The target is a zinc-finger domain-containing protein from Chloroflexota: MQKVMMMLSNTQEVEMTCDEVFAVLDQFAELAARGEDVSHLMPLVKHHLDMCPDCQEEYKVLESIVQNIA

The starting antibody Fv, numbered sequentially along each chain: VH: EVQLVESGGGVVQPGRSLRLSCAASGFTFSLYAMHWVRQAPGKGLEWVAVIGAIIGRKYYADSVKGRFTISRDNSKSTLYLQMNNLRAEDTAVYYCARNPLPDGPDTLRYLYVIDYWGQGTLVTVSS VL: QSVLTQPPSVSAAPGQKVTISCSGSSSNIGRYDVSWYQQLPGTAPKLLIYDNNKRPSGIPDRFSGSKSGTSATLGITGLQTGDEADYYCGTLDGSPFRAVFGGGTKLTVL

A model of the two together, with the target as the first chain:
């Protein structure tokens, strides 16, 4: 319990905000669609998407759009 | 080689409109967030707006919000700035500017840096 | 009125060193990386420093950058007459997302 609580607290303190993620999310989606390793290139965006349902839903919309353009 | 070529500047009266264009070449335009930055004669740089690569989230400086609209056409590799209700204080050279892609796992590097600038187009708003 | 404060001008002799400061706050320099731009007379700006202290390809190592707390510094050593230019710091500021520039510093090499 204690270690997990500490990890969650630390994650919240250093995490990108939703506004910061939204500012670059379409760049993240385009790079991912082109096969770039976005988990390596943009690790805080990836981490935020794993933790934030609203941002994850926005990413799914972007992913669909990028696939239809490509 | 990366090239950004602005056009559409000119002399207009206050209250009128202009549309600026920026033709991009030498890179995959659709991957890059793009900015407009302006510089009044003899003054410093003032950020105007940014548009994201695909969905195109838009952010504006307070000084232009509600009057200017940034847009892009990725099929034409072209960035636009629609400027409505122009004022004398909008007189400036307007630069098209590119936001680079990340080149490593730095956490905030990909947020709003400008690696290439066009040569600018002059907008003069006077009576 | 820029939220990033730079001295309006600095000067030094050829071969000397100069530093240019950029002062901000926790909502900008305190959170986001700083970039520096050089604008030679009559030209468009050029990226000089990014990520606080990194040089793009083609920028000589006599240009350097650093950041501490809410302030950033551009250093130029071995000054040359070709370094006469306006220098701007840039970064993000709070919400809503916006890029901001310092007011600029005119470097004169005497």
């Amino acid at each position: 319990m204690q270690k997990v609580m500490m990890m969650l607290s630390n994650t919240q303190e250093v995490e990108m905000t939703c506004d910061e993620v939204f500012a670059v999310l379409d760049q993240f989606a385009e790079l991912a669609a082109r096969g770039e390793d976005v988990s390596h290139l943009m690790p805080l965006v990836k981490h935020h998407l794993d933790m934030c349902p609203d941002c994850q839903e926005e990413y799914k919309v972007l992913e669909s759009i990028v696939q239809n353009i490509a | 080689e990366v090239q950004l070529v602005e056009s559409g500047g000119g002399v207009v009266q206050p209250g009128r409109s202009l549309r600026l264009s920026c033709a991009a070449s030498g890179f995959t335009f659709s991957l890059y967030a793009m900015h407009w930055v302006r510089q009044a004669p003899g003054k410093g740089l003032e950020w105007v707006a940014v548009i994201g690569a695909i969905i195109g989230r838009k952010y504006y400086a307070d000084s232009v919000k509600g009057r200017f609209t940034i847009s892009r056409d990725n099929s034409k590799s072209t960035l636009y700035l629609q400027m409505n209700n122009l004022r004398a204080e909008d007189t400036a050279v307007y630069y098209c500017a590119r936001n680079p892609l990340p080149d490593g796992p730095d956490t905030l590097r990909y947020l709003y840096v400008i690696d290439y600038w066009g040569q600018g187009t002059l907008v003069t708003v006077s009576s | 009125q820029s939220v990033l404060t730079q001295p309006p001008s600095v000067s030094a002799a050829p071969g000397q060193k100069v530093t240019i400061s950029c002062s901000g706050s926790s909502s900008n320099i305190g959170r986001y990386d700083v970039s520096w731009y050089q604008q030679l007379p009559g030209t468009a700006p050029k990226l000089l420093i990014y990520d606080n202290n990194k040089r793009p390809s083609g920028i000589p190592d006599r240009f350097s950058g650093s950041k501490s707390g809410t302030s950033a510094t551009l250093g130029i050593t071995g000054l040359q007459t070709g370094d006469e230019a306006d220098y701007y710091c840039g970064t993000l500021d709070g919400s809503p997302f916006r890029a901001v520039f310092g007011g600029g510093t005119k470097l004169t090499v005497l």

All the structures and outcomes here are model predictions, and none has been checked in the lab.

The first variant was heavy-chain Tyr112Trp, in CDR-H3, where the tyrosine only grazed target Ala23. If I had to sum up its predicted effect in a word, it'd be neutral. The tryptophan found no lasting contact, the pose shifted, and heavy-chain Pro102 left target Met42. The extra bulk apparently offered nothing, and the starting design was kept.

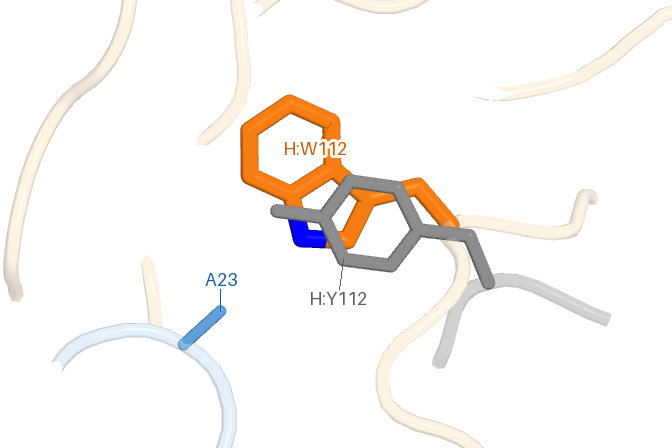
Heavy-chain Tyr112Trp beside target Ala23, with the old side chain gray, the new one orange and the target blue. Only one of the repeated predictions is pictured each time, with dashes for its possible hydrogen bonds; the text follows the consensus of the predictions, so the two can differ.

Next, heavy-chain Arg57His was paired with light-chain Tyr32Trp. The CDR-H2 arginine had packed against target Phe22 and formed a salt bridge with Glu58, while the CDR-L1 tyrosine touched and hydrogen-bonded to target Glu20. The pair weakened predicted affinity and was dropped. No reliable pose emerged. Histidine is shorter and mostly uncharged, and tryptophan lacks the hydroxyl, so either could have been responsible.

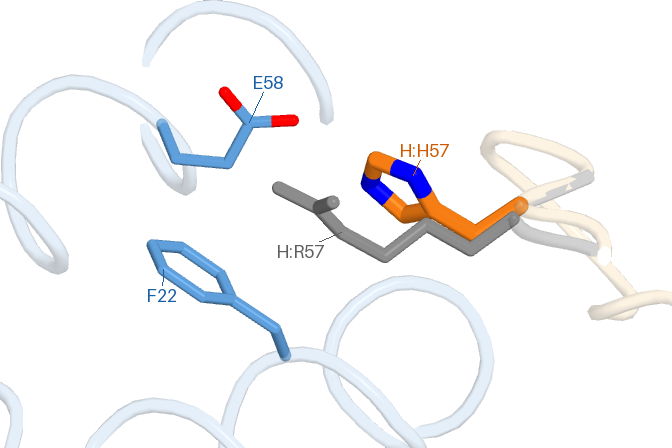
Heavy-chain Arg57His overlaid on the earlier pose, with target Phe22 and Glu58.

Heavy-chain Gly104Leu replaced a CDR-H3 glycine that brushed target His40 and Leu41. According to the prediction, it made the binder worse at holding the target. The model could not place the complex with confidence. Perhaps the loop needed glycine's flexibility or had no room for leucine.

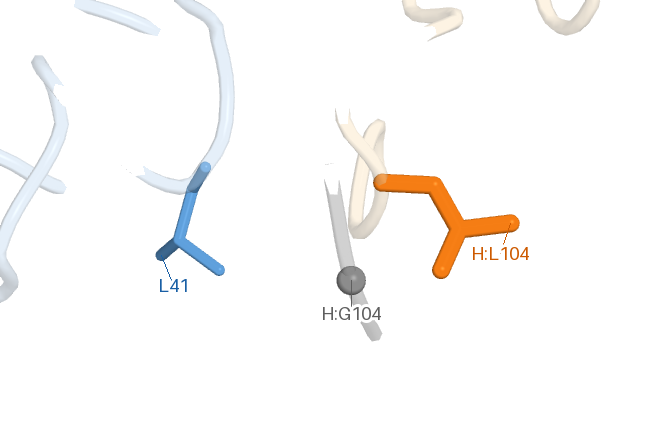
Heavy-chain Gly104Leu near target Leu41.

Light-chain Arg31Gly and Tyr32Trp changed two neighbors that both held target Glu20, through a salt bridge and a hydrogen bond respectively. With these replacements, predicted engagement was impaired. The pose became uncertain, plausibly because the carboxylate lost both partners at once.

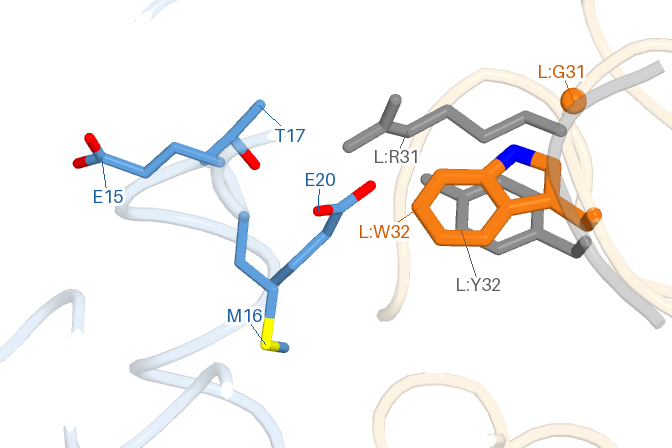
Light-chain Arg31Gly and Tyr32Trp overlaid on the earlier pose, with target Glu15, Met16, Thr17 and Glu20.

Another variant combined heavy-chain Leu31Arg, at a CDR-H1 residue lying against target Glu30 and Arg34, with light-chain Tyr32Arg, at the Glu20 contact. Against the target, this form was predicted to perform worse than the best design so far. It gave no dependable pose. Repulsion from target Arg34 and loss of the tyrosine's packing were both possible causes.

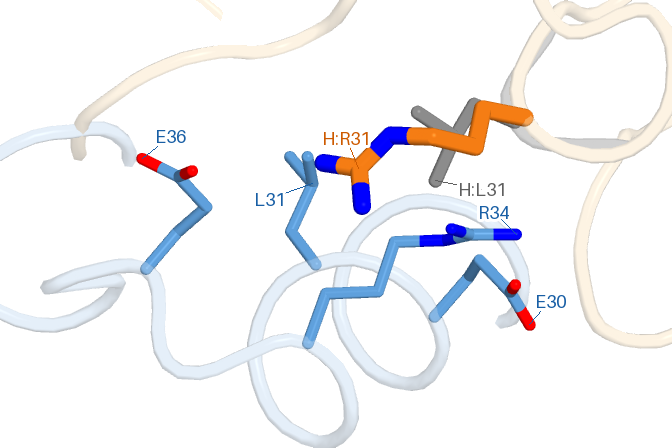
Heavy-chain Leu31Arg overlaid on the earlier pose, with target Glu30, Leu31, Arg34 and Glu36.

Heavy-chain Leu111Arg altered a CDR-H3 leucine that rested on target Val24. In a word, the prediction was worse. No convincing complex formed in the model, probably because a charged group suited this hydrophobic contact poorly.

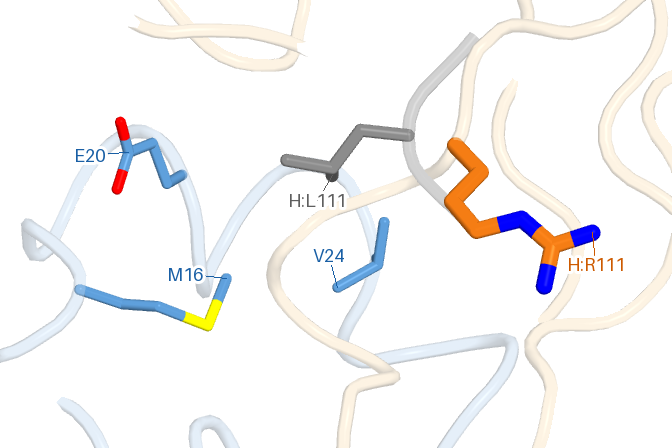
Heavy-chain Leu111Arg overlaid on the earlier pose, with target Met16, Glu20 and Val24.

Heavy-chain Arg57Thr changed the partner of target Phe22 and Glu58, this time alone. A note on this one: it lowered predicted affinity. The binding mode was left unresolved. Threonine has neither the reach nor the charge for that salt bridge, which suggested the arginine mattered in its own right.

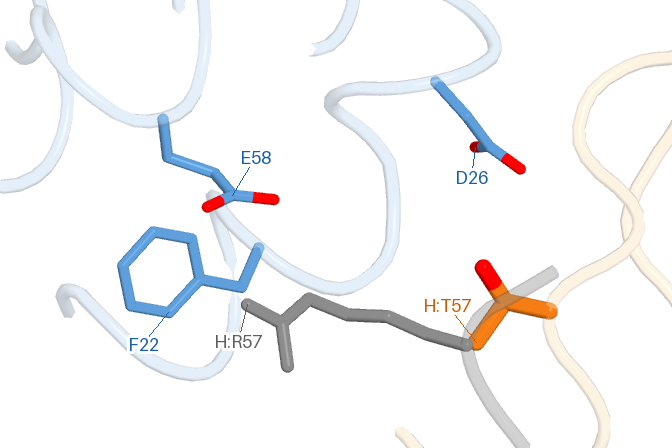
Heavy-chain Arg57Thr with target Phe22, Asp26 and Glu58.

Heavy-chain Leu101Ile, at a CDR-H3 contact with target Gln27, came with light-chain Arg31Ser, at the salt bridge to target Glu20. The prediction had this variant holding the target less well, and no trustworthy pose came out. I'd suspect the lost charge, though isoleucine's different branching could also have contributed.

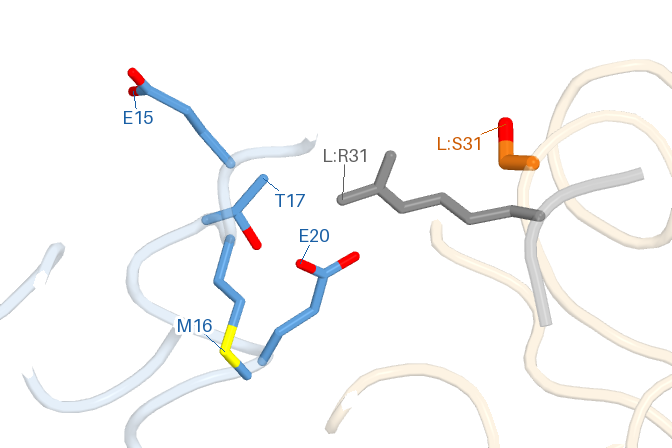
Light-chain Arg31Ser with target Glu15, Met16, Thr17 and Glu20.

Heavy-chain Arg57Asp and Tyr59Gly removed the arginine facing target Glu58 and a CDR-H2 tyrosine that skimmed target Asp19, Phe22 and Ala23. With both on board, modelled engagement suffered, and the binder's placement was unclear. Aspartate would put a negative charge near an acidic surface, although the missing ring may have hurt too. The starting design remained the best design so far.

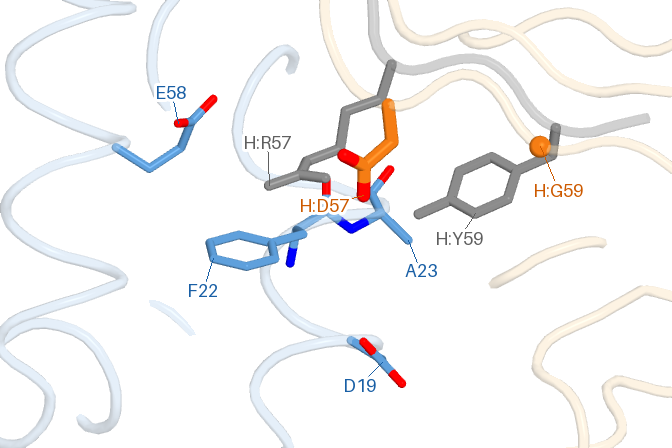
Heavy-chain Arg57Asp and Tyr59Gly with target Asp19, Phe22, Ala23 and Glu58.

Heavy-chain Ala53Gly trimmed a CDR-H2 residue whose backbone hydrogen-bonded to target Asp26. This form was predicted to outperform the best design so far and was carried forward. The glycine only grazed target Glu30, but heavy-chain Ile54 and Ile55 gained backbone hydrogen bonds to that glutamate, and Ile55 also packed against it. In exchange, heavy-chain Gly56 lost its bond to target Asp26, heavy-chain Leu31 left target Glu30, and heavy-chain Leu101 left target Gln27. Glycine's freedom likely let the loop resettle around Glu30.

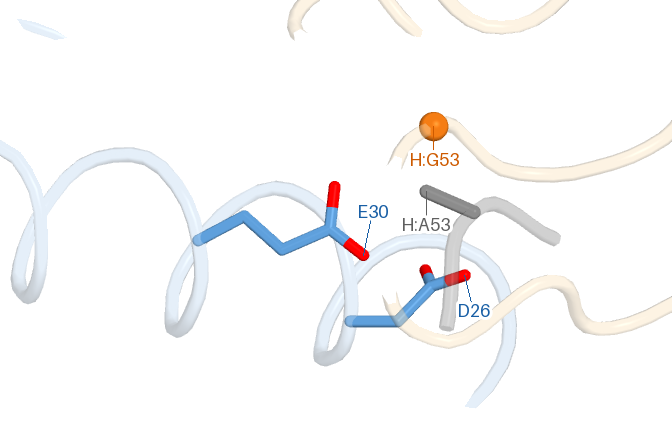
Heavy-chain Ala53Gly with target Asp26 and Glu30.

On that background, heavy-chain Gly52Arg replaced a CDR-H2 glycine in slight contact with target Asp26. My summary of the prediction would be much worse, and it was not kept. There was no credible pose, despite the complementary charges. The long side chain may not have fitted among its existing neighbors.

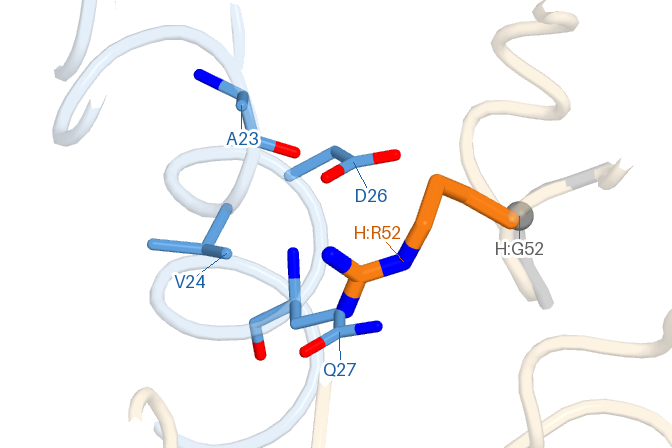
Heavy-chain Gly52Arg overlaid on the earlier pose, with target Ala23, Val24, Asp26 and Gln27.

Heavy-chain Gly52Arg was then combined with light-chain Phe97Thr, at a CDR-L3 residue packed against target Ala23. Together they improved predicted affinity, and both were carried forward. Heavy-chain Arg52 lay against target Asp26, formed a salt bridge with it and hydrogen-bonded to the backbone of Ala23. The threonine kept the Ala23 contact, and light-chain Pro96 reached target Val24, while heavy-chain Arg57, Pro102 and Tyr110 lost packing on target Phe22, Leu41 and Val24 respectively. Since the arginine had fared so badly alone, removing the phenyl ring probably made room for it. The threonine was never tried by itself.

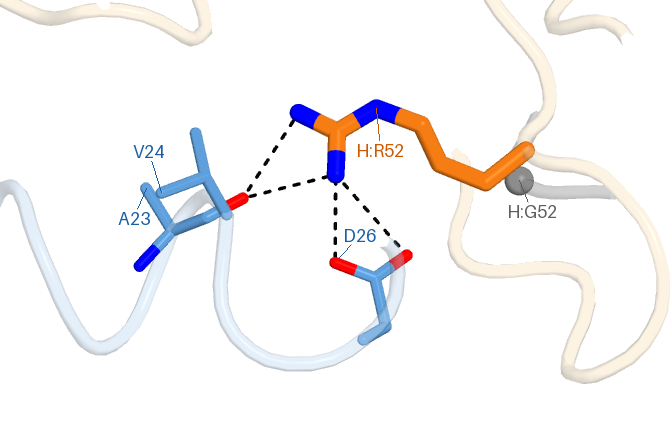
Heavy-chain Gly52Arg with target Ala23, Val24 and Asp26.

Heavy-chain Ile54His and Tyr59Met followed. The isoleucine had packed against target Glu30 and Ile69, with a backbone hydrogen bond to Glu30, and the tyrosine lightly touched target Ala23. By the prediction, the pair made the binder far worse at holding the target. Histidine kept those contacts and methionine packed on Ala23, but heavy-chain Arg57 lost a salt bridge to target Asp26, and light-chain Pro96 and Thr97 left target Val24 and Ala23. The damage seemed indirect and could not be assigned to either replacement.

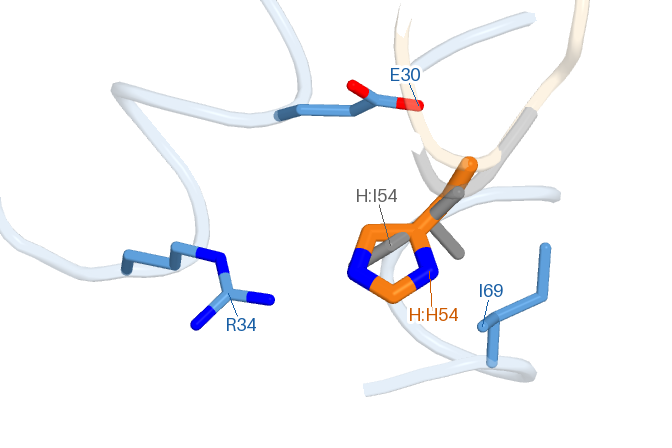
Heavy-chain Ile54His with target Glu30, Arg34 and Ile69.

Light-chain Pro96Lys changed a CDR-L3 proline nestled against target Glu20, Ala23 and Val24. Once the binder took this on, its predicted engagement was severely impaired. The lysine made no stable contact and the pose moved, separating heavy-chain Arg57 from target Leu62, heavy-chain Pro105 from target Pro43, and light-chain Thr97 from target Ala23. The compact, rigid ring probably supplied both packing and loop shape.

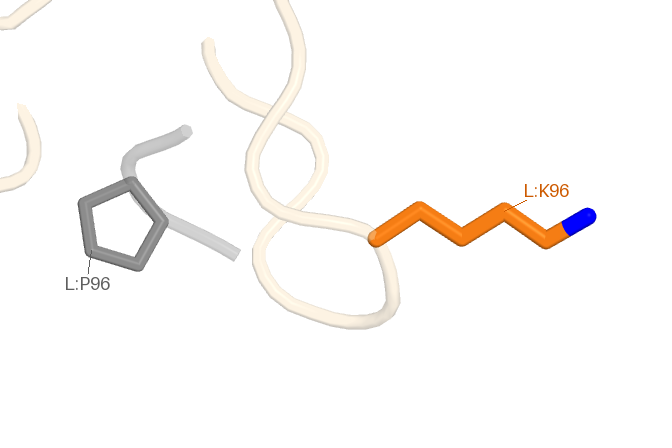
Light-chain Pro96Lys, with the previous binder overlaid on the new pose and no target residue near enough to draw.

Heavy-chain Leu31Tyr enlarged a residue that by now packed only against target Arg34. This form was predicted to do better than the best design so far and took its place. Tyrosine touched the same arginine, so the contacts alone did not explain the gain. An aromatic face can pair well with a guanidinium group, which may have helped.

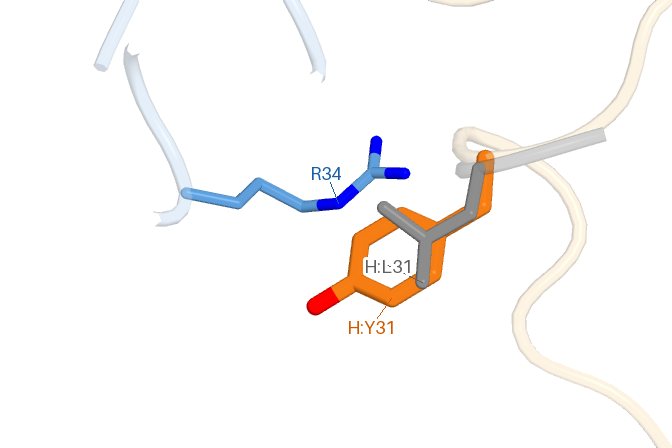
Heavy-chain Leu31Tyr beside target Arg34.

Heavy-chain Arg57Leu replaced an arginine that now formed salt bridges with target Asp26 and Glu58, hydrogen-bonded to the Phe22 backbone, and packed against Asp26 and Leu62. The short version of the prediction: far worse. No reliable pose remained. Leucine could offer packing but none of the polar bonds, and every variant lacking this arginine had lost ground.

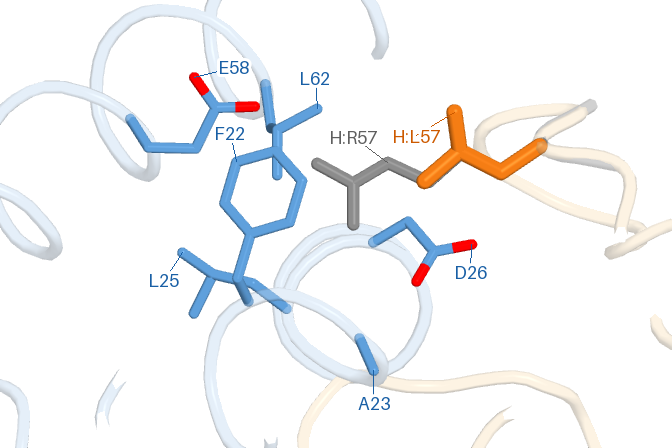
Heavy-chain Arg57Leu overlaid on the earlier pose, with target Phe22, Ala23, Leu25, Asp26, Glu58 and Leu62.

Heavy-chain Pro102Arg changed a CDR-H3 proline resting on target Leu31. It sharply weakened predicted affinity, and the model settled on no clear arrangement. A flexible, charged side chain likely suited the leucine poorly and may have loosened the loop.

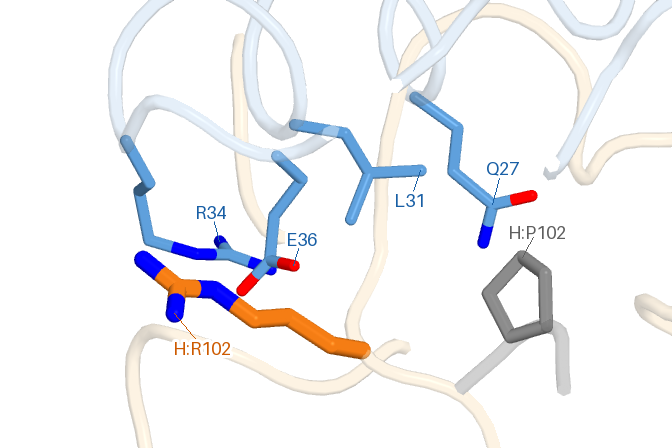
Heavy-chain Pro102Arg overlaid on the earlier pose, with target Gln27, Leu31, Arg34 and Glu36.

Heavy-chain Tyr32Ser shrank a CDR-H1 residue with no persistent target contact. According to the prediction, the binder held the target about as well as before, and the replacement was not adopted. Serine also stayed clear of the target. Heavy-chain Pro105 gained packing on target His40, and heavy-chain Asp106 a backbone-to-backbone hydrogen bond with target Leu41, without evident benefit.

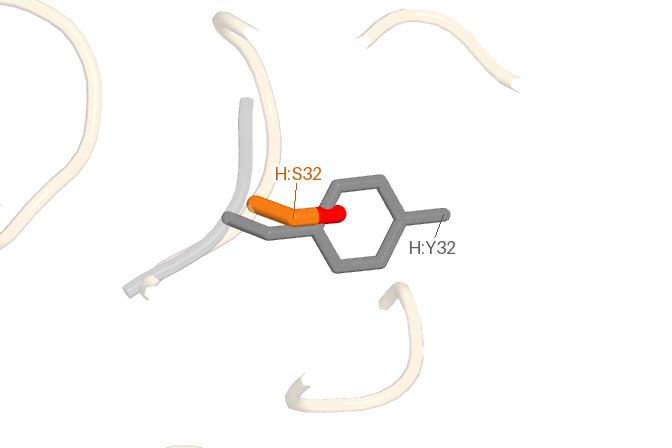
Heavy-chain Tyr32Ser, with no target residue near enough to draw.

The best design overall carried heavy-chain Leu31Tyr, Gly52Arg and Ala53Gly with light-chain Phe97Thr. It was predicted to be far better than the start, with moderate confidence in its interface: VH: EVQLVESGGGVVQPGRSLRLSCAASGFTFSYYAMHWVRQAPGKGLEWVAVIRGIIGRKYYADSVKGRFTISRDNSKSTLYLQMNNLRAEDTAVYYCARNPLPDGPDTLRYLYVIDYWGQGTLVTVSS VL: QSVLTQPPSVSAAPGQKVTISCSGSSSNIGRYDVSWYQQLPGTAPKLLIYDNNKRPSGIPDRFSGSKSGTSATLGITGLQTGDEADYYCGTLDGSPTRAVFGGGTKLTVL

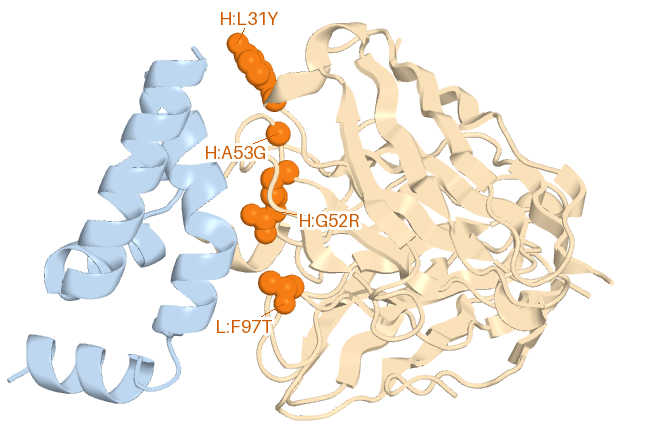
The final complex, with the target pale blue, the binder pale orange and the changed side chains as orange spheres.

For this target, the predictions favored meeting its acidic residues with arginines and hydrogen-bond donors. Heavy-chain Arg57 served target Asp26 and Glu58, and heavy-chain Arg52 added to the hold on Asp26, but paid off only alongside the smaller light-chain Thr97. Target Glu30 took backbone hydrogen bonds from heavy-chain Ile54 and Ile55 once position 53 was glycine. Light-chain Arg31 and Tyr32 held target Glu20, though neither was replaced in isolation.

Elsewhere, the models favored uncharged packing: heavy-chain Tyr31 on target Arg34, heavy-chain Pro102 on target Leu31, heavy-chain Leu111 on target Val24, and light-chain Pro96 on target Glu20 and Ala23. They argued against putting long positive side chains in place of those prolines or that leucine, adding bulk at heavy-chain Gly104, or giving up heavy-chain Arg57.